Interviewer: The target is the divalent-cation tolerance protein CutA from Shewanella: MQNKLLLVITTLPSKESATELAKELIEKKLAACIQISAPVCSIYLWQDKVCEEQEYQLQIKCTQACYSVLEQTISQRHPYQVPEIIAIAINDGLPEYINWVNEVTST

The starting nanobody, numbered sequentially along its chain, is: QVQLVESGGGLVQAGGSLRLSCGASGTLSSINELGWYRQASGKQRELVASITKNGYIIYADSVKGRFTISRDNAKNTVYLQMNSLKPEDTAVYYCKALYAEFKRTEDYWGQGTQVTVSS

Co-folded model of the target and the binder:
Amino acid sequence: MQNKLLLVITTLPSKESATELAKELIEKKLAACIQISAPVCSIYLWQDKVCEEQEYQLQIKCTQACYSVLEQTISQRHPYQVPEIIAIAINDGLPEYINWVNEVTST
Amino acid sequence: QVQLVESGGGLVQAGGSLRLSCGASGTLSSINELGWYRQASGKQRELVASITKNGYIIYADSVKGRFTISRDNAKNTVYLQMNSLKPEDTAVYYCKALYAEFKRTEDYWGQGTQVTVSS
Repeated sequence: MQNKLLLVITTLPSKESATELAKELIEKKLAACIQISAPVCSIYLWQDKVCEEQEYQLQIKCTQACYSVLEQTISQRHPYQVPEIIAIAINDGLPEYINWVNEVTST
Repeated sequence: QVQLVESGGGLVQAGGSLRLSCGASGTLSSINELGWYRQASGKQRELVASITKNGYIIYADSVKGRFTISRDNAKNTVYLQMNSLKPEDTAVYYCKALYAEFKRTEDYWGQGTQVTVSS
């Protein structure tokens, strides 16, 4: 039985906080692999102003089975009040990679 | 803007106890994390303990089992109960608040309070 893979995206205000969160998610087996981006510029509307902030994007490879606990863990550790946490279904991938993701994450 | 006021430092004999407190101005929902750092003479500032608004706690290994951090959300105050104090715990202790907005954070620091543990 093959779990659905997800790409979960969140953003953090510093490389240090992004690295700390990423390591915790891996250690807890909630994610198999996480890329941390180079700095990105986030442009958004807040309190009627266009804001610009530098952020670091986490690209989290996990399973649907882990998602609920993953989301809760990110929300509880995240420095923002309402963090960006979104999931994208992964429709296809290299079979050995998909198998590895399922092997190293919790069920 | 968050302002932090520390209290409770002082001189204590080894094996003794002290309780530090730090009051923070600002709304509870705006302060995501409160914590204590310390800096001994000639050393870099290090984390002692922190607590999030949701109650998640981190301790430095050197203080686990001896120190307890707690938070009174109604008073917007964080406490550090320090038991079984050792001379190595001598340092200036700083309160830190993490202010969080939508995609922005900012750190606020208190002025520090001296803790001296005599042997």

Designer: Every structure and binding outcome here is a computed prediction, not a measurement.

Interviewer: Should S29E/Y56K/K103R, which alters each of the binder's CDR loops, count as a gain-of-binding variant?

Designer: No, it is predicted to lose binding. Neither it nor the starting design docks convincingly, so contacts cannot explain why.

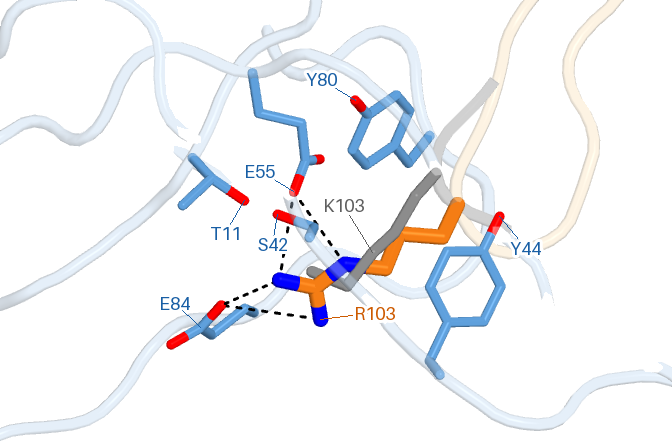
K103R near target Thr11, Glu55 and Glu84, with the old side chain gray, the new one orange and target residues blue. Throughout, dashed lines are the polar contacts of just the one model drawn; some don't hold up in repeat predictions, and the text doesn't count them.

Interviewer: Could S30A/Y56F, removing hydroxyls from CDR1 and CDR2, cost the binder some grip?

Designer: Yes, the predicted grip loosens, again with no reliable pose to interpret. The starting design remains the current lead.

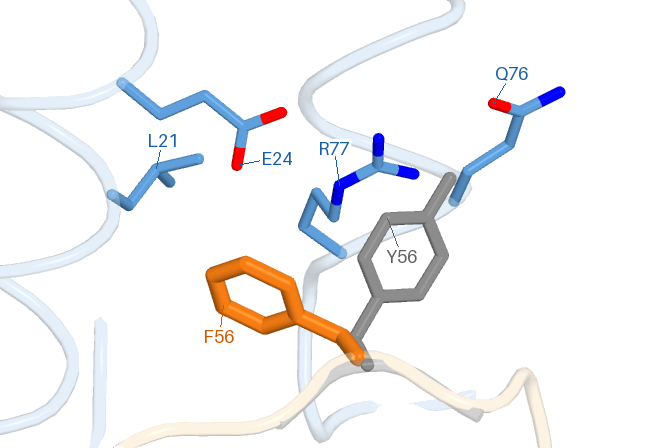
Y56F in superimposed binders, near target Leu21, Glu24 and Arg77.

Interviewer: K53F replaces a CDR2 lysine with no established contacts. Is this variant tighter or looser?

Designer: Tighter, by prediction, and it becomes the current lead. The binder now adopts a credible pose, with Phe53 against target Tyr80 and Gln81. An aromatic ring probably suits that surface better than a flexible, charged chain.

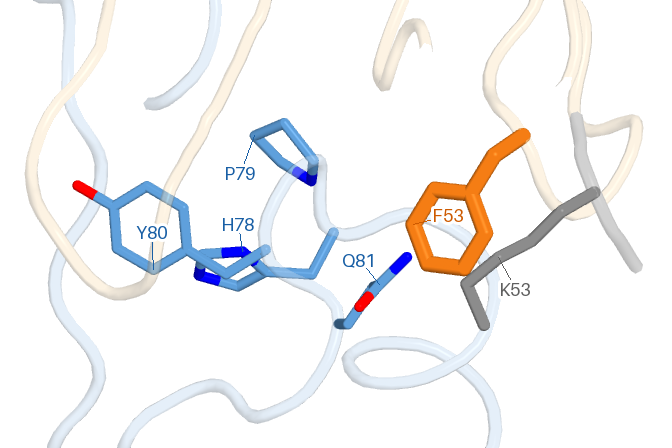
K53F beside target Pro79, Tyr80 and Gln81.

Interviewer: Binder Tyr56 rests against target Arg77. I need something at least as good as the current lead. Does Y56E clear that bar?

Designer: No, predicted binding falls far short, and the pose becomes uncertain. Glutamate could in principle pair with arginine, but apparently cannot replace the ring's broad contact.

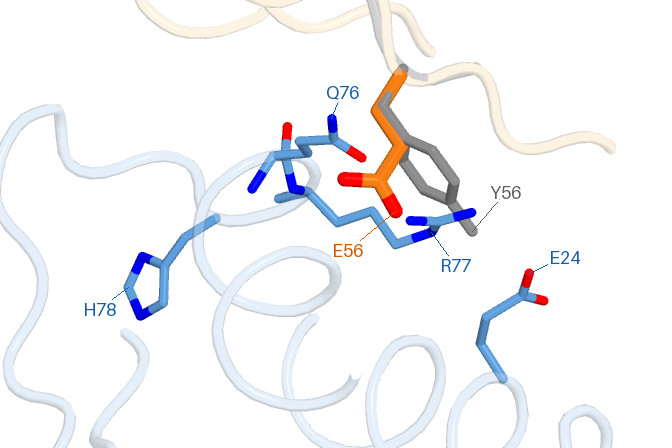
Y56E overlaid on the earlier pose, near target Glu24 and Arg77.

Interviewer: In CDR3, Lys103 forms salt bridges with target Glu55 and Glu84, hydrogen-bonds to Thr11, and lies against Tyr44, Glu55 and Tyr80. True or false: K103L changes binding very little.

Designer: False; predicted binding deteriorates. Leu103 only packs against target Tyr44 and makes a backbone hydrogen bond to it. Neighbouring binder residues lose contacts, while others arise elsewhere, and binder Asp61 comes near the like-charged target Glu20. The positive charge probably anchors CDR3.

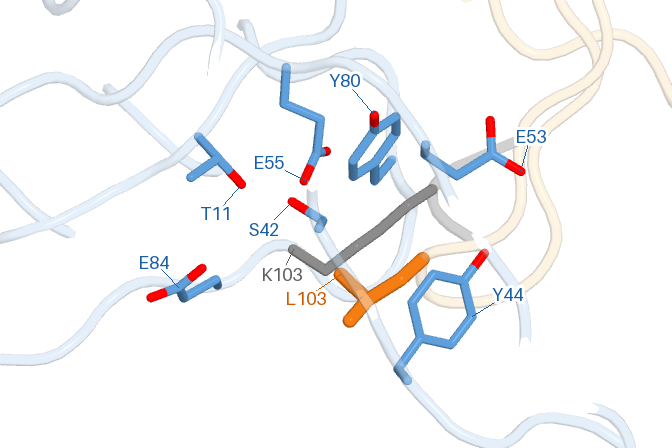
K103L among target Tyr44, Glu55 and Glu84.

Interviewer: Binder Thr52 only grazes target Gln76 and Arg77. Is T52K an upgrade?

Designer: No, it is a sideways move in predicted binding and is not kept. Lys52 meets target Gln76 and hydrogen-bonds to the His78 backbone, but the cost of restraining a lysine may cancel that benefit.

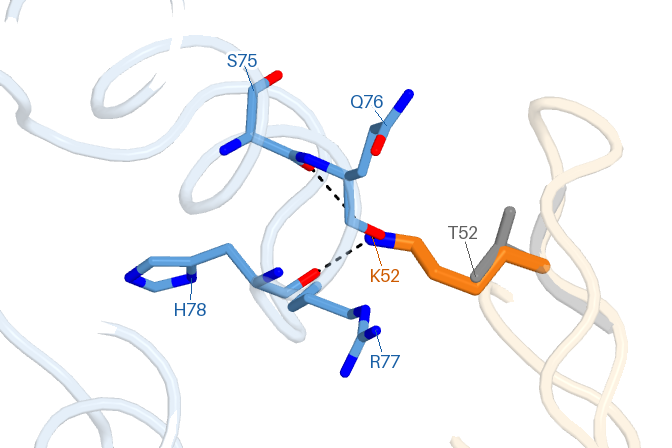
T52K in superimposed binders, near target Gln76, Arg77 and His78.

Interviewer: Does K103Y, replacing the binder's salt-bridging lysine with a ring, gain binding?

Designer: No, it is predicted to lose heavily, with no dependable pose. A bulky, neutral tyrosine presumably cannot satisfy the target's glutamates.

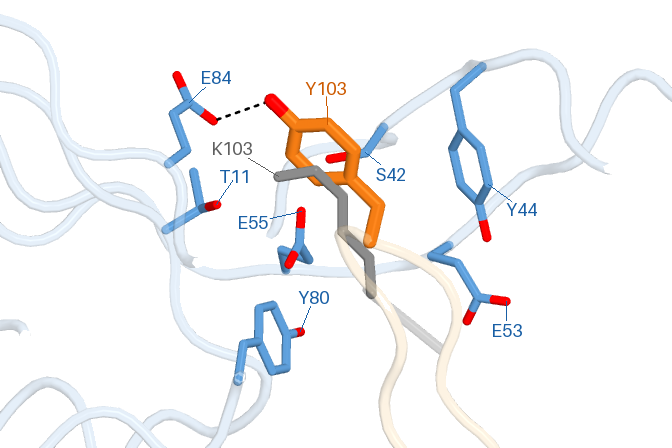
K103Y among target Tyr44, Glu55, Tyr80 and Glu84.

Interviewer: Glu101 in CDR3 hydrogen-bonds to target Trp46. Could E101H cost some grip?

Designer: Yes, the modelled grip loosens sharply, and docking becomes unreliable. A carboxylate readily accepts a hydrogen bond from tryptophan's ring NH, and histidine may not reproduce that geometry.

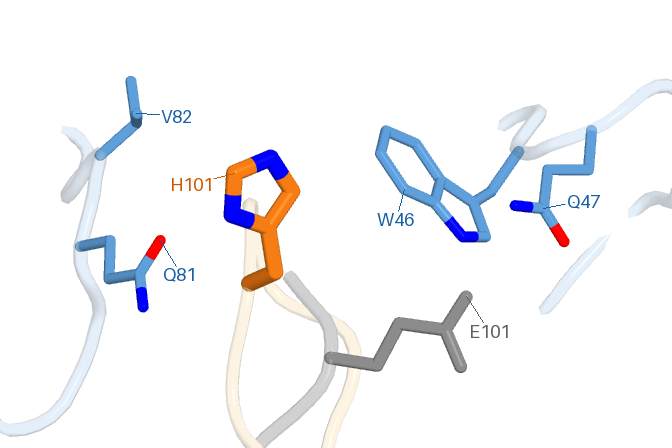
E101H near target Trp46, Gln47 and Val82.

Interviewer: F53R/K103R replaces both the binder's ring against target Tyr80 and Gln81 and its salt-bridging lysine. Tighter or looser than the current lead?

Designer: Looser, the prediction says, and without a trustworthy pose. Losing the ring is a plausible cause, but this variant cannot separate the substitutions.

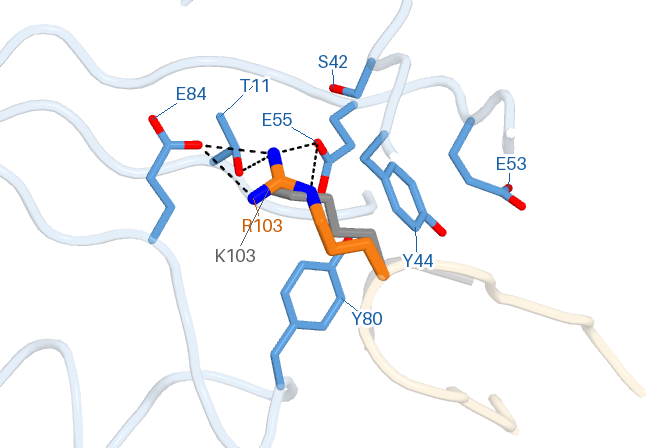
K103R near target Thr11, Glu55 and Glu84.

Interviewer: Ile58 in CDR2 just brushes target Glu20. Does I58R at least match the current lead?

Designer: Yes, it surpasses it in predicted binding and is carried forward. Arg58 forms a salt bridge with target Glu20, suggesting that a long, positive side chain suits this acidic stretch of helix.

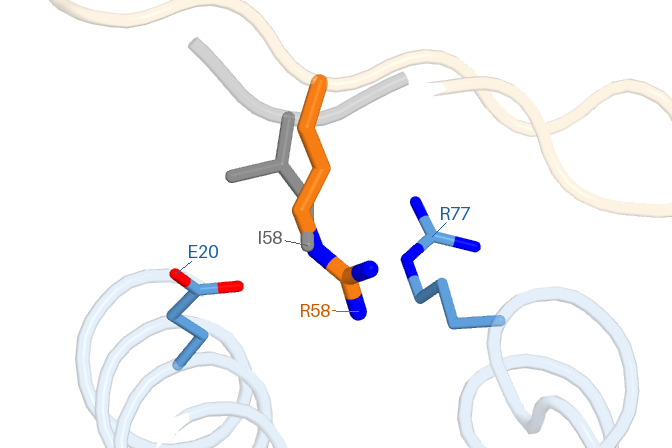
I58R near target Glu20 and Arg77.

Interviewer: True or false: F53V, shrinking the binder's side chain against target Tyr80 and Gln81, makes little difference.

Designer: False; computed binding deteriorates greatly. Val53 makes no lasting contact, probably because it is too short. Binder Leu98 and Thr105 pick up target Pro79 and Tyr80, respectively, without making up the loss.

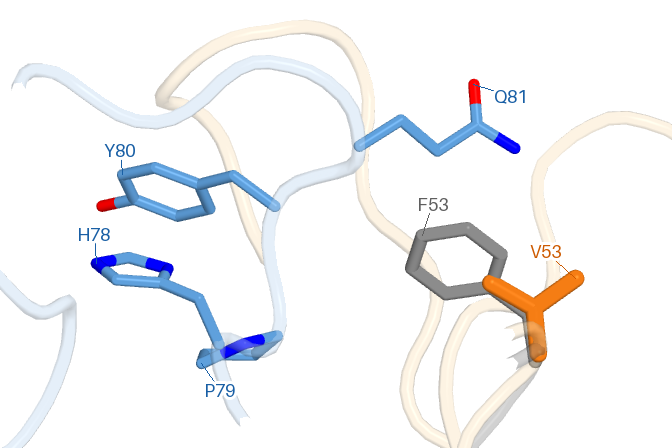
F53V beside target Pro79, Tyr80 and Gln81.

Interviewer: Binder Thr52 skims target Gln76 and Arg77. Binder Tyr56 now hydrogen-bonds to target Glu24 while resting on Arg77, and binder Phe102 sits against target Tyr44 and Trp46. Is T52D/Y56F/F102L an upgrade?

Designer: No, it is a large predicted downgrade, with no clear pose. The added negative charge, the missing hydroxyl or the lost aromatic packing could each contribute.

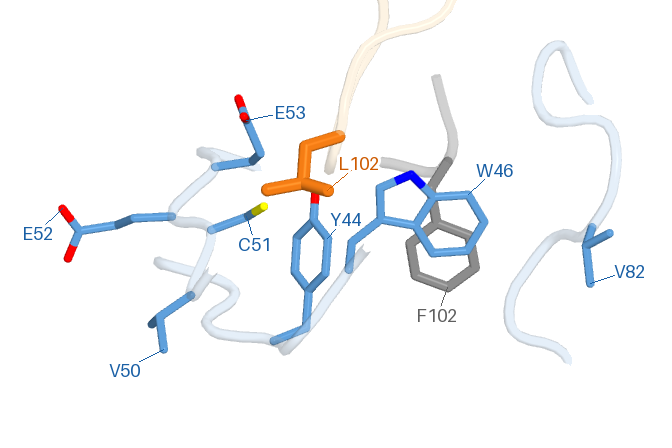
F102L overlaid on the earlier pose, near target Tyr44 and Trp46.

Interviewer: Y56L replaces that same binder tyrosine, beside target Glu24 and Arg77. Is it a gain-of-binding variant?

Designer: No, a large loss is predicted. Leu56 touches target Gln76 and Arg77 but offers no hydrogen bond to Glu24, and binder Phe53 loses target Tyr80. Tyrosine may therefore help position the whole loop.

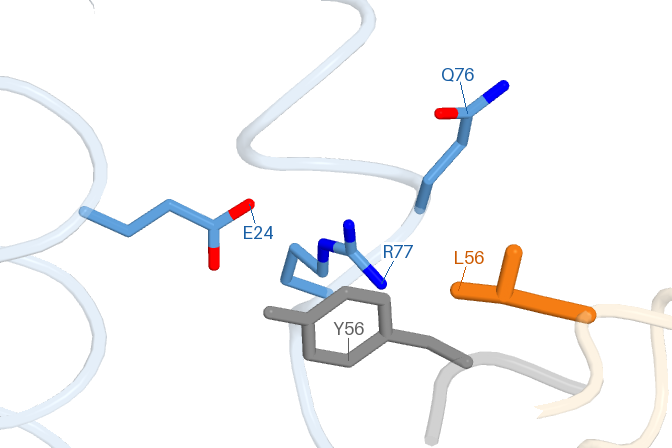
Y56L near target Glu24, Gln76 and Arg77.

Interviewer: Asn54 in CDR2 hydrogen-bonds to the backbone of target Ser75. Could N54Y weaken the grip?

Designer: Yes, the expected grip is far weaker. Tyr54 makes only glancing contact with target Ser75, Gln76 and Gln81. Although contacts appear elsewhere, binder Phe53 leaves target Tyr80 and Gln81, so the rigid new ring may displace its neighbour.

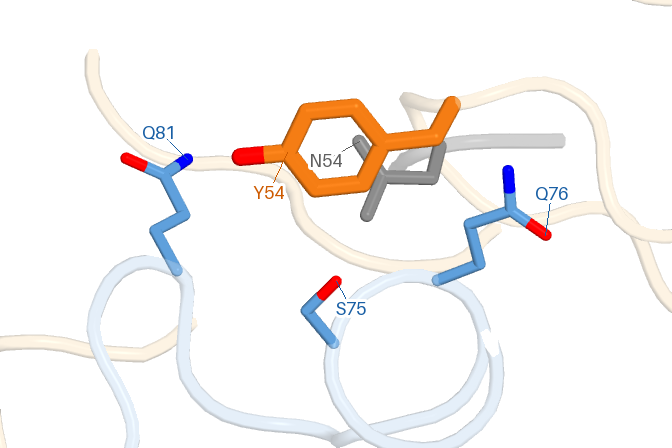
N54Y near target Ser75, Gln76 and Gln81.

Interviewer: T52N/N54R changes that asparagine together with binder Thr52, which hardly reaches target Gln76 and Arg77. Tighter or looser?

Designer: Tighter in the model, making it the current lead. Asn52 hydrogen-bonds to the backbone of target Gln76. Arg54 bonds to the backbones of target Ser75 and Gln81, and engages Gln76 through packing and a backbone hydrogen bond. This richer network probably helps, though neither substitution can be credited alone.

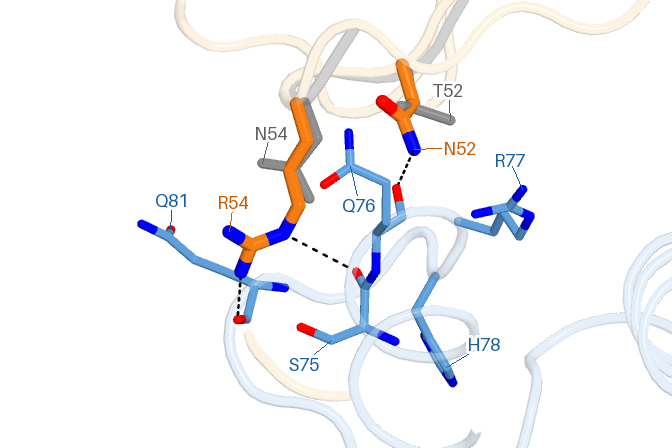
T52N/N54R near target Ser75, Gln76 and Gln81.

Interviewer: I31F/R54S/K103R replaces Ile31 in CDR1, which has no stable contact, plus the binder's backbone-bonding Arg54 and salt-bridging Lys103. Is it at least as good as the current lead?

Designer: Yes, it is predicted to bind better, and all three substitutions stay. Phe31 still lacks a steady contact, Ser54 only grazes target Gln76, and Arg103 keeps the lysine's partners. Target Glu24 loses its hydrogen bond to binder Tyr56 and meets binder Arg58 instead. These contacts do not explain the gain, and no variant isolates K103R or its companions.

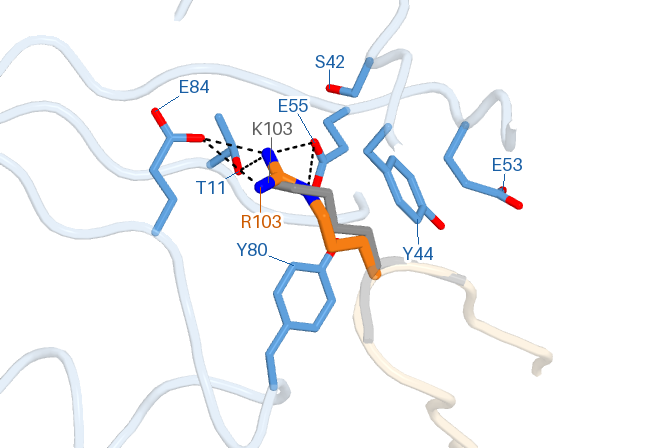
K103R among target Thr11, Tyr44, Glu55, Tyr80 and Glu84.

Interviewer: Which design is best overall?

Designer: That one, carrying I31F/T52N/K53F/N54S/I58R/K103R. It has a confidently modelled interface and is predicted to bind far better than the start: QVQLVESGGGLVQAGGSLRLSCGASGTLSSFNELGWYRQASGKQRELVASINFSGYIRYADSVKGRFTISRDNAKNTVYLQMNSLKPEDTAVYYCKALYAEFRRTEDYWGQGTQVTVSS

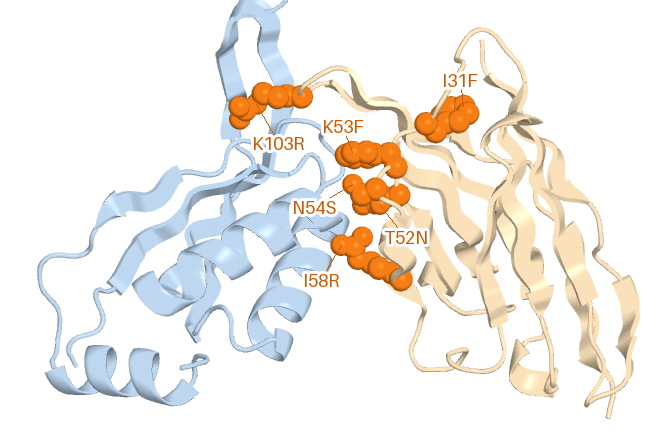
The final complex, with the target pale blue, the binder pale orange and side chains that differ from the start as orange spheres.

Interviewer: What does this target want from a binder?

Designer: In CDR3, the predictions favor lysine or arginine at 103 for target Glu55 and Glu84, and glutamate at 101 for target Trp46. Binder Phe102 covers target Tyr44 and Trp46, though it is never changed alone.

In CDR2, they favor phenylalanine at 53 against target Tyr80 and Gln81, tyrosine at 56 along target Arg77, and arginine at 58 beside target Glu20 and Glu24. Near the backbone around target Gln76, polar residues fit: asparagine at 52, and serine or arginine at 54.

They argue against leucine or tyrosine at binder position 103, histidine at 101, tyrosine at 54, and giving up the aromatic rings at 53 or 56.